# Reading an antibody interface on a DUF1330 protein

The surface covered by this antibody Fv is a helical stretch of its target, together with the neighbouring loops, where acidic side chains lie among hydrophobic ones. The target is a DUF1330 domain-containing protein from Actinomycetes, and the sequence may represent just one domain of it. All structures and binding effects described here are computed, and none has been measured.

Target sequence: MAKGYWVSVYPAISGPERLTAYDKLAGAAVQAGGGRVLSVGGRVVAHEAGITQRVVLIEFDSFEQAVAAYESEAYQKALVALPDSFERDFRIVEGVERDFRIIGGVY

Starting Fv: VH: EVQLVESGGGLVQPDGSLRLSCAVSGYKVKHIASLNWIRQTPGKGLEWVASVDSNGKKTYNPSVKGRITISRDGSKNTFYLQMNSLRAEDTAVYYCAKGSPLLLGLEFGVWGQGTLVTVSS VL: DIQLTQSPSSLSASVGDRVTITCRASKSISKNGKNYLNWYQQKPGRAPKLLIYAASNLQSGVPSRFSGSGSGTHFTLTISSLQPEDFATYYCQQGLETPYTFGQGTKVEIK

This is the structural model for those sequences.
């Protein structure tokens, strides 16, 4: 029952209007893939190597669903609209399993 | 809609070299999770040859390692199979294929039409 | 290397028949509750077409008369009611570890 997550960090954006076509297509593709948006362009506080550029967080019911959504025809078509200059740090990660007990209390 | 089209097959002499191309349309090669070459002979059937992932990591069948190189060119939206020191057993129809790993497993969901490579004796 | 052996190598059947093809792996291709076995259909002169992925999942656009099952080392492809367009050779393939391998194929012919 572990969730899956998209974590996407954008570079400094020159000409943010150039993302309009991508954002429209990607939003539809994420919804069709069962994704739930947790953050899109919200405030960012950065520490150490972090940057304060746009971050997108999306939750899926499983890691497999998150991978399948990226590889879906709908999302791959959205990526054609994403300008090559917007090379993102894009990661798909597995969440922890939910448990009523807290595992070790390590943060 | 993603389409893959192979080219570059033909007749080649033993110990010769050949470069196969797979032109991709509909998707960008840099975002495809797995780009693959698979070959087919009447005697050995289907054989996976090589893969490259979206991070550029390359993997090869040990049967061709050292003689064959997979690569991609994002500016041409194309990926390649460079084959060197060709032998009669390399005679096959070569397919390019888009793979989609399902939790690190590999399946081949979209294929090109194939291109014939003949290594004459 | 993981060897895949299909049975039978060929079969003849009539339109409407139920057809079952098996694939046996030389070692388990199940891991963490996932089955790394895929099925393909290939017609003469054409590229293979993915039918079933992860043992039992129907690829989009594939008729529901096709189904897959199995785990571990034993897998089956079933065609519940054979149609004329199902004349083809069927291959299993493991996607667990390199080198990725295919079965030798099962040719389905109509009587």
């Amino acid at each position: 029952m572990a969730k899956g997550y998209w974590v996407s960090v954008y570079p400094a954006i020159s000409g943010p209007e150039r993302l309009t076509a991508y954002d429209k297509l990607a939003g539809a593709a994420v919804q069709a893939g069962g994704g739930r948006v947790l953050s899109v362009g919200g405030r960012v506080v950065a520490h150490e190597a972090g940057i304060t550029q746009r971050v997108v967080l999306i939750e899926f019911d499983s890691f497999e669903q998150a991978v399948a959504a990226y590889e879906s025809e709908a999302y791959q078509k959205a990526l054609v609209a994403l300008p090559d200059s917007f090379e993102r740090d894009f990661r798909i990660v597995e969440g922890v399993e939910r448990d009523f007990r807290i595992i070790g209390g390590v943060y | 809609e993603v389409q893959l089209v192979e080219s570059g097959g033909g007749l080649v002499q033993p110990d010769g070299s050949l470069r196969l191309s797979c032109a991709v349309s509909g998707y960008k090669v840099k975002h495809i999770a797995s780009l693959n070459w698979i070959r087919q002979t009447p005697g050995k059937g289907l054989e996976w040859v090589a893969s490259v992932d979206s991070n550029g990591k390359k993997t090869y069948n040990p049967s061709v390692k050292g003689r064959i190189t997979i690569s991609r060119d994002g500016s041409k939206n194309t990926f390649y199979l460079q084959m060197n020191s060709l032998r009669a057993e390399d005679t096959a129809v070569y397919y390019c294929a888009k793979g989609s790993p399902l939790l690190l497993g590999l399946e081949f969901g979209v294929w090109g039409q194939g291109t014939l490579v003949t290594v004459s004796s | 290397d993981i060897q895949l052996t299909q049975s039978p190598s060929s079969l003849s059947a009539s339109v409407g028949d139920r057809v079952t093809i098996t694939c046996r792996a030389s070692k388990s291709i199940s891991k963490n509750g996932k089955n790394y076995l895929n099925w393909y259909q290939q017609k003469p002169g054409r590229a293979p077409k993915l039918l079933i992925y992860a043992a039992s999942n129907l690829q989009s656009g594939v008729p529901s008369r096709f189904s897959g099952s199995g785990s571990g080392t034993h897998f089956t492809l079933t065609i519940s009611s054979l149609q004329p367009e199902d004349f083809a050779t069927y291959y299993c393939q493991q996607g667990l570890e390199t080198p990725y391998t295919f079965g030798q194929g099962t040719k389905v012919e109509i009587k």

Numbering runs sequentially along each chain. Antibody residues are marked VH or VL, and the others belong to the target. Each candidate is made from the best design so far and compared with it.

## 1. VH position 100

The mutation is S to E at position 100, in VH CDR-H3. The starting Fv has no reliably predicted placement on the target, so the serine has no known partners.

This candidate comes out behind in the prediction and is dropped. Its placement is also uncertain, leaving no contacts to explain the result, although an added negative charge may suit this acidic surface poorly.

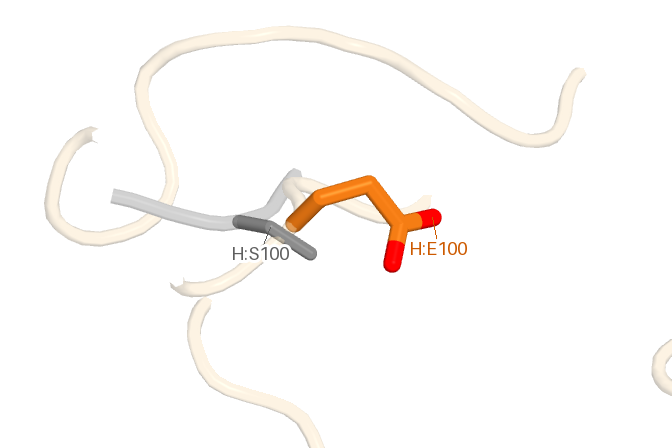
S to E at VH position 100, with the old binder laid onto the new pose, old side chain gray and new orange; target residues, blue in close-ups, are too distant to appear. Dashes in these pictures mark polar contacts in a single prediction; the discussion ignores those that don't recur across predictions.

## 2. VH position 102

Also in CDR-H3, VH changes from L to A at position 102. The leucine's contacts are likewise unknown.

The modelled interaction gets stronger, and the alanine is carried forward. The Fv now settles into a definite position, though VH A102 itself makes no consistent contact. Removing bulk may let the loop approach the target.

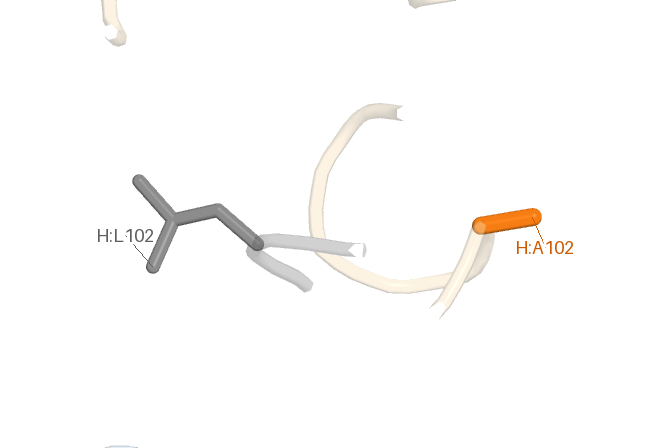
L to A at VH position 102, with the old binder laid onto the new pose and no target residue near enough to draw.

## 3. VH positions 33 and 104

This candidate combines A to K at position 33 in CDR-H1 with L to A at position 104 in CDR-H3. VH A33 just grazes E71, while VH L104 rests against F63 and V67.

The pair is expected to reduce affinity greatly and is discarded. The Fv no longer has a dependable placement. Lysine could be too long for the space near E71 despite its complementary charge, or alanine too short to cover the hydrophobic patch; the effects cannot be separated.

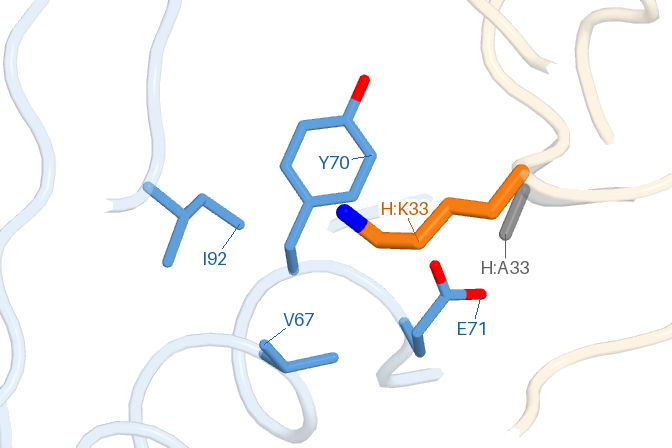
A to K at VH position 33, laid onto the earlier design's pose, with target V67, Y70, E71 and I92.

## 4. VH position 31

In CDR-H1, VH changes from H to W at position 31. The histidine hydrogen-bonds to Y70 and lies against L79.

Tryptophan falls far behind in the prediction, so histidine stays. The model cannot place this candidate with confidence. The fused rings may be too broad for a space that accommodates a single ring.

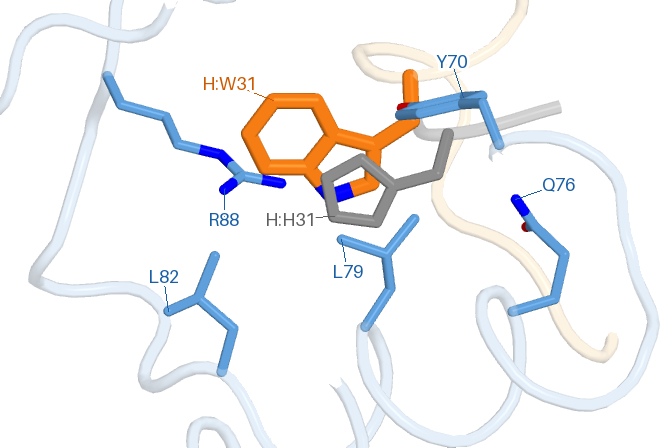
H to W at VH position 31, with target Y70, Q76, L79, L82 and R88.

## 5. VH positions 31 and 101

Here VH takes H to Y at position 31 and P to V at position 101. The histidine contacts Y70 and L79, and the CDR-H3 proline sits against V67 and E71.

Together they are expected to enhance affinity, and both are kept. VH Y31 retains L79 and replaces the Y70 bond with a backbone hydrogen bond to Q76. VH V101 forms a backbone hydrogen bond to E71. Nearby, VH S100 gains a hydrogen bond to E71, VH A33 packs against that glutamate, and VH A102 meets A68. VH L103 leaves F63, and VH L104 leaves V67.

Proline lacks a backbone NH, so replacing it supplies a donor and may let CDR-H3 settle around E71. This candidate alone cannot assign the gain to either mutation.

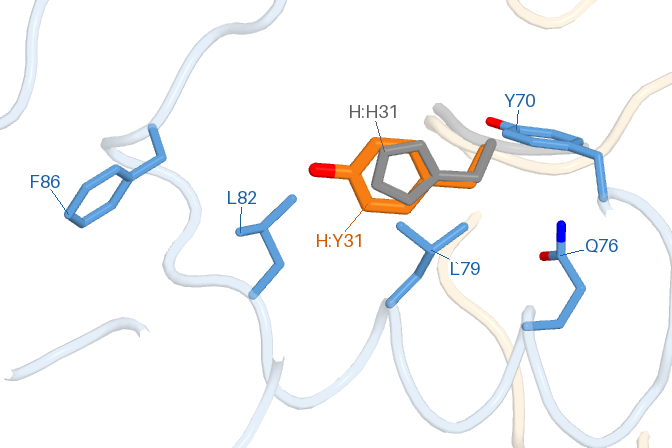
H to Y at VH position 31, with target Y70, Q76, L79, L82 and F86.

## 6. VH position 31

The mutation is Y to H at position 31 of VH, with VH V101 in place. The tyrosine touches L79 and makes the backbone hydrogen bond to Q76.

Predicted affinity is essentially unchanged, and tyrosine is retained. Histidine keeps both contacts and adds a hydrogen bond to Y70, while VL K34 loses its salt bridge with E64. Since either ring serves, the preceding gain probably owes more to the mutation at VH position 101.

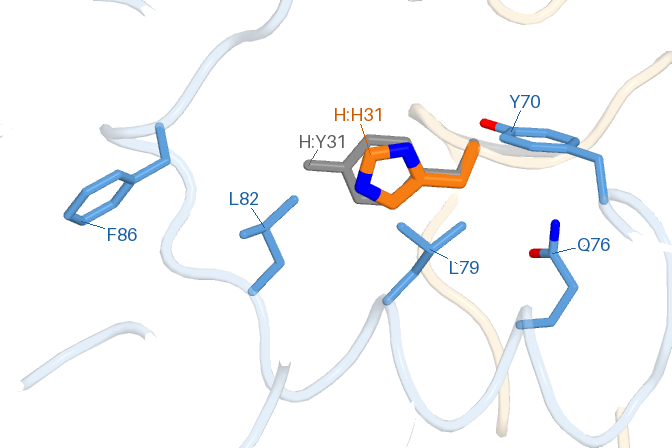
Y to H at VH position 31, with target Y70, Q76, L79, L82 and F86.

## 7. VH position 102

Next comes A to W at position 102 of VH. The alanine fits against A68, and its backbone hydrogen-bonds to E71.

The modelled interaction gets much weaker, and the mutation is set aside. No reliable binding arrangement emerges. With both leucine and tryptophan faring worse than alanine, the likely explanation is that this part of the loop must lie close to the helix.

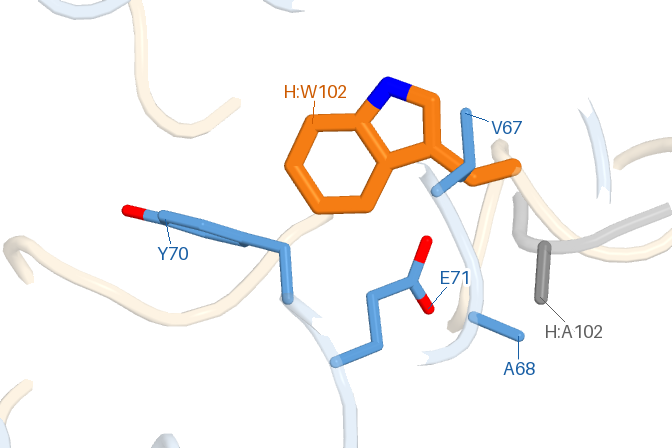
A to W at VH position 102, laid onto the earlier design's pose, with target V67, A68, Y70 and E71.

## 8. VH positions 27 and 31

Two CDR-H1 tyrosines change: Y to K at position 27 and Y to R at position 31. VH Y27 leans on Q76, and VH Y31 contacts Q76 and L79.

This candidate comes out far behind in the prediction, so both tyrosines remain. Its position on the target is unresolved. Flexible, charged chains may be poor substitutes for flat rings here, even on an acidic target, but either mutation could be responsible.

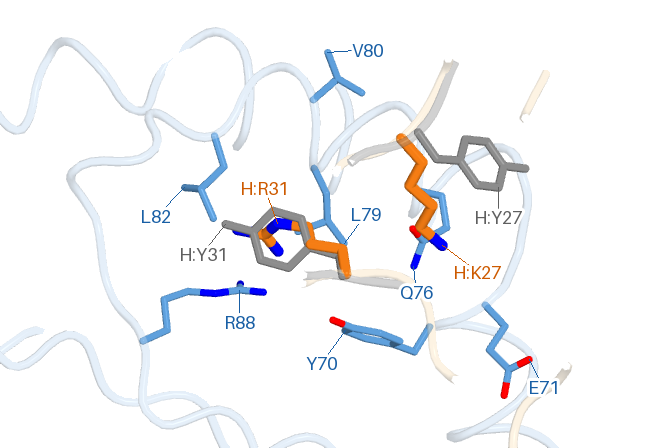
Y to K at VH position 27 and Y to R at VH position 31, laid onto the earlier design's pose, with target residues including Y70, Q76, L79 and V80.

## 9. VH position 27

VH changes from Y to L at position 27, where the ring lies against Q76.

A large reduction in affinity is predicted, and leucine is not adopted. It still touches Q76, while VH L104 loses contact with E64. These contacts do not readily explain so large an effect. The aromatic ring may provide a broader packing surface or support the shape of CDR-H1.

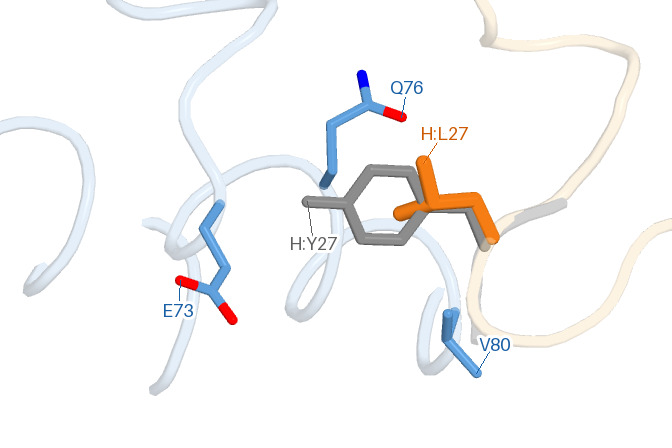
Y to L at VH position 27, with target E73, Q76 and V80.

## 10. VH position 56

In CDR-H2, the mutation is G to R at position 56. The VH glycine has no regular partner on the target.

Arginine comes out ahead in the prediction and joins the best design so far. It reaches E87, in a target loop, and forms a salt bridge. That pairing may help, as may replacing a very flexible glycine.

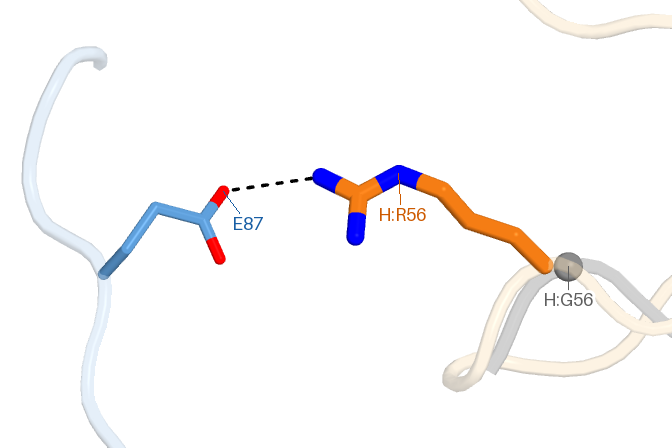
G to R at VH position 56, with target E87.

## 11. VH positions 103, 107 and 109

Three mutations fall in VH CDR-H3: L to Y at position 103, E to S at position 107 and G to D at position 109. None of the old residues consistently touches the target.

The modelled interaction strengthens, and all three are carried forward. The new residues make no lasting target contact either, so direct interactions do not account for the gain. An effect on loop shape is possible, but no single mutation can be credited.

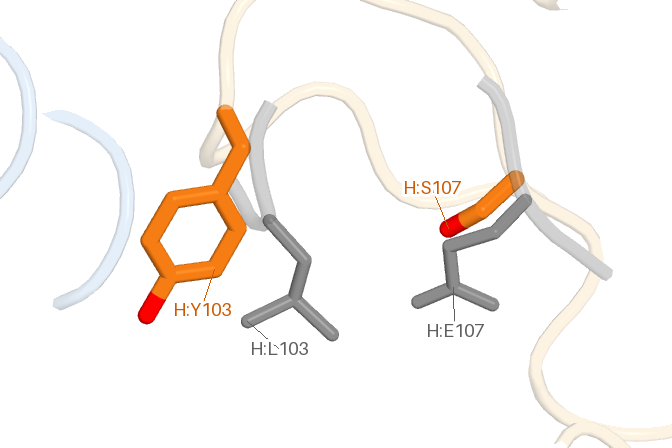
L to Y at VH position 103 and E to S at VH position 107, with no target residue near enough to draw.

## 12. VH positions 31 and 101, VL position 95

VH takes Y to H at position 31 and V to R at position 101, while VL takes G to S at position 95 in CDR-L3. The tyrosine contacts Q76 and L79, the valine's backbone bonds to E71, and the glycine has no stable target contact.

The combination is expected to reduce affinity and is dropped. VH H31 keeps its predecessor's contacts and adds a hydrogen bond to Y70. VH R101 preserves the backbone bond without forming a salt bridge, and VL S95 finds no partner. VH E1 gains a backbone hydrogen bond to E73, but VH A102 loses its bond to E71, VH L104 leaves F63, and VL K34 no longer packs against E64.

Histidine was tolerated earlier, which suggests that one or both of the other mutations unsettle CDR-H3.

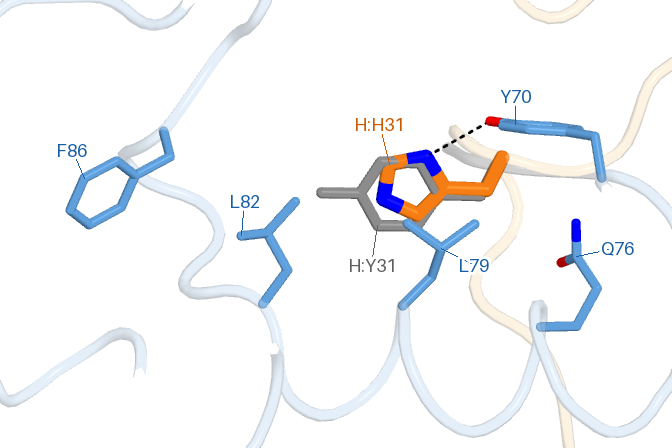
Y to H at VH position 31, with target Y70, Q76, L79, L82 and F86.

## 13. VH position 100

The mutation is S to D at position 100 of VH. The serine hydrogen-bonds to E71.

Predicted binding becomes far weaker, so serine stays. Aspartate puts a negative charge beside E71, probably exchanging a hydrogen bond for repulsion. The same reasoning would fit the earlier result with glutamate.

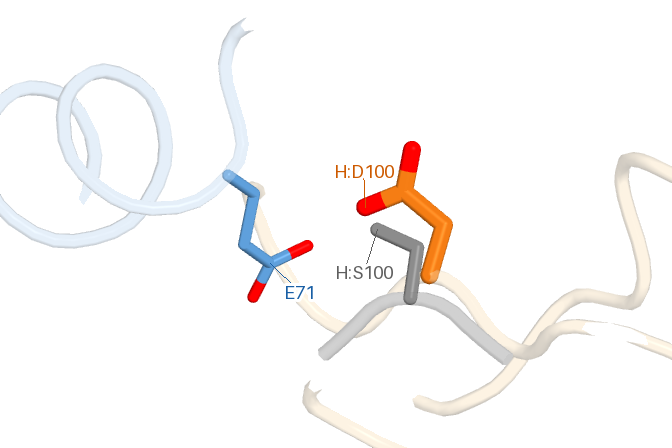
S to D at VH position 100, with target E71.

## 14. VH positions 27, 28 and 56

This candidate has Y to R at position 27, K to R at position 28 and R to L at position 56. VH Y27 now lies against E73 and Q76. VH K28 packs against V80, hydrogen-bonds to the backbone of V80 and L82, and forms a salt bridge with D84. VH R56 pairs with E87.

The prediction puts it far behind, and none of the mutations is kept. VH R27 touches and hydrogen-bonds to Q76 but leaves E73. VH R28 retains the lysine's polar contacts, with its packing shifted to D84, while VH L56 has no steady partner. VH Y31 loses its bond to Q76, and both VH A33 and VH S100 lose E71.

Losing the ring at VH position 27 is a plausible contributor, given the leucine result, though it is not isolated here.

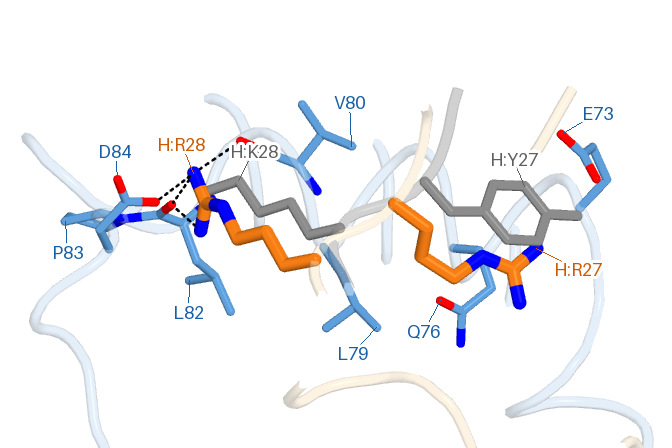
Y to R at VH position 27 and K to R at VH position 28, with target residues including E73, Q76, V80, L82 and D84.

## 15. VH position 56

VH changes from R to P at position 56, where arginine forms the salt bridge with E87.

The two come out about level in the prediction, and arginine is retained. Proline makes no consistent target contact, so the salt bridge appears dispensable in this design. Both residues restrict the backbone more than glycine does, which could explain why either serves.

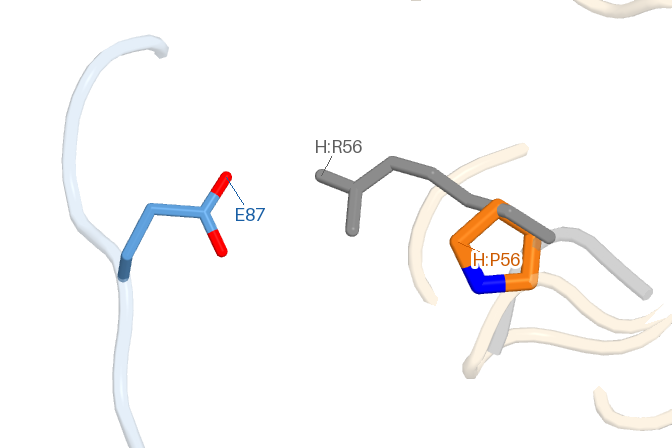
R to P at VH position 56, with target E87.

## 16. VH position 31

The mutation is Y to I at position 31 of VH. The tyrosine packs against L79 and makes a backbone hydrogen bond to Q76.

Isoleucine is expected to reduce affinity sharply and is discarded. The Fv's placement becomes uncertain. Hydrophobicity alone seems insufficient: the space probably suits a single flat ring better than a branched chain or tryptophan's larger face.

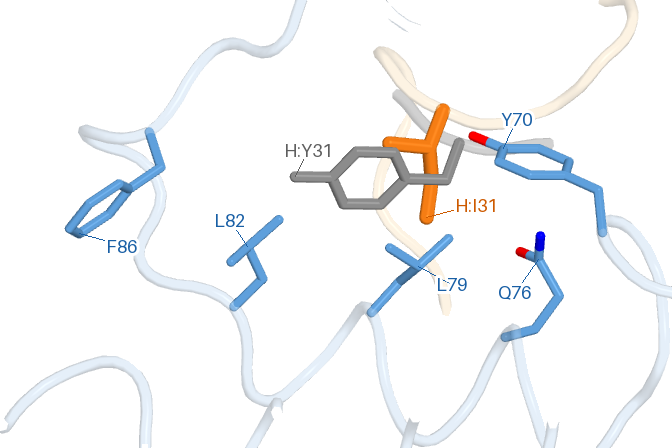
Y to I at VH position 31, with target Y70, Q76, L79, L82 and F86.

## 17. VH position 101

VH changes from V to I at position 101. The valine contacts E71 through a backbone hydrogen bond.

The modelled interaction is about as strong as before, and valine stays. Isoleucine preserves that bond, and VH E1 gains a backbone hydrogen bond to E73. The similar outcome fits a position that works mainly through its backbone.

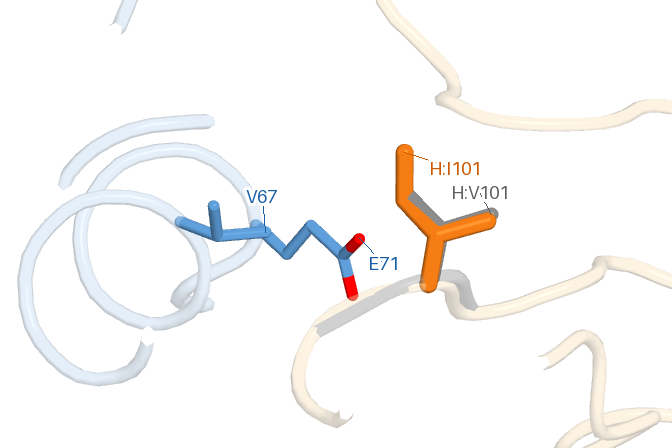
V to I at VH position 101, with target V67 and E71.

## The resulting design

The best design overall is candidate 11. It comes out far ahead of the starting Fv in the prediction, with a confidently modelled interface. Its mutations are all in VH: H to Y at position 31, G to R at 56, P to V at 101, L to A at 102, L to Y at 103, E to S at 107 and G to D at 109.

Final Fv: VH: EVQLVESGGGLVQPDGSLRLSCAVSGYKVKYIASLNWIRQTPGKGLEWVASVDSNRKKTYNPSVKGRITISRDGSKNTFYLQMNSLRAEDTAVYYCAKGSVAYLGLSFDVWGQGTLVTVSS VL: DIQLTQSPSSLSASVGDRVTITCRASKSISKNGKNYLNWYQQKPGRAPKLLIYAASNLQSGVPSRFSGSGSGTHFTLTISSLQPEDFATYYCQQGLETPYTFGQGTKVEIK

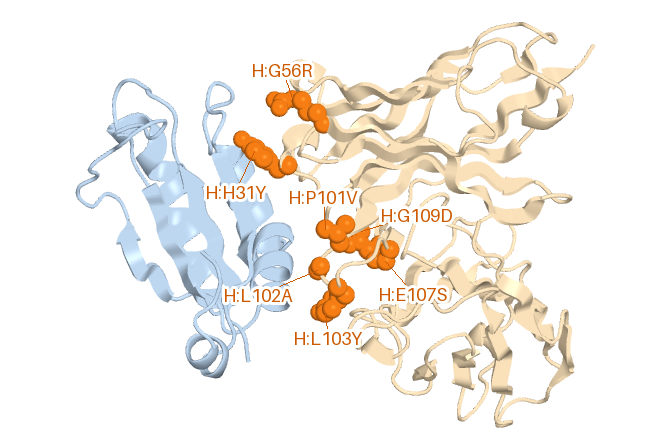
The whole final complex, with the target pale blue, the binder pale orange and side chains that differ from the start as orange spheres.

## What this target wants from a binder

The predictions favor a CDR-H3 that fits closely around E71, with a small, neutral hydrogen-bond donor at VH position 100, valine or isoleucine offering a backbone NH at 101, and alanine at 102 against A68. VH A33 also packs against E71, while VH L104 covers F63 and E64.

In CDR-H1, they favor tyrosine at VH position 27, against E73 and Q76, and tyrosine or histidine at 31, against L79. VH K28 pairs with D84 and bonds to the backbone of V80 and L82, and VH K30 bonds to the backbone of D84 and F86. VL K34 forms a salt bridge with E64, and VH E1 forms one with K77 despite lying near E73. The individual importance of these lysines and VH E1 is untested. At VH position 56, arginine and proline serve about equally.

The predictions argue against acids at VH position 100, bulk at 102, losing the ring at 27, and tryptophan or isoleucine at 31, and they suggest avoiding proline at 101. On this acidic surface, they favor close fit and available hydrogen-bond donors more consistently than added positive charge.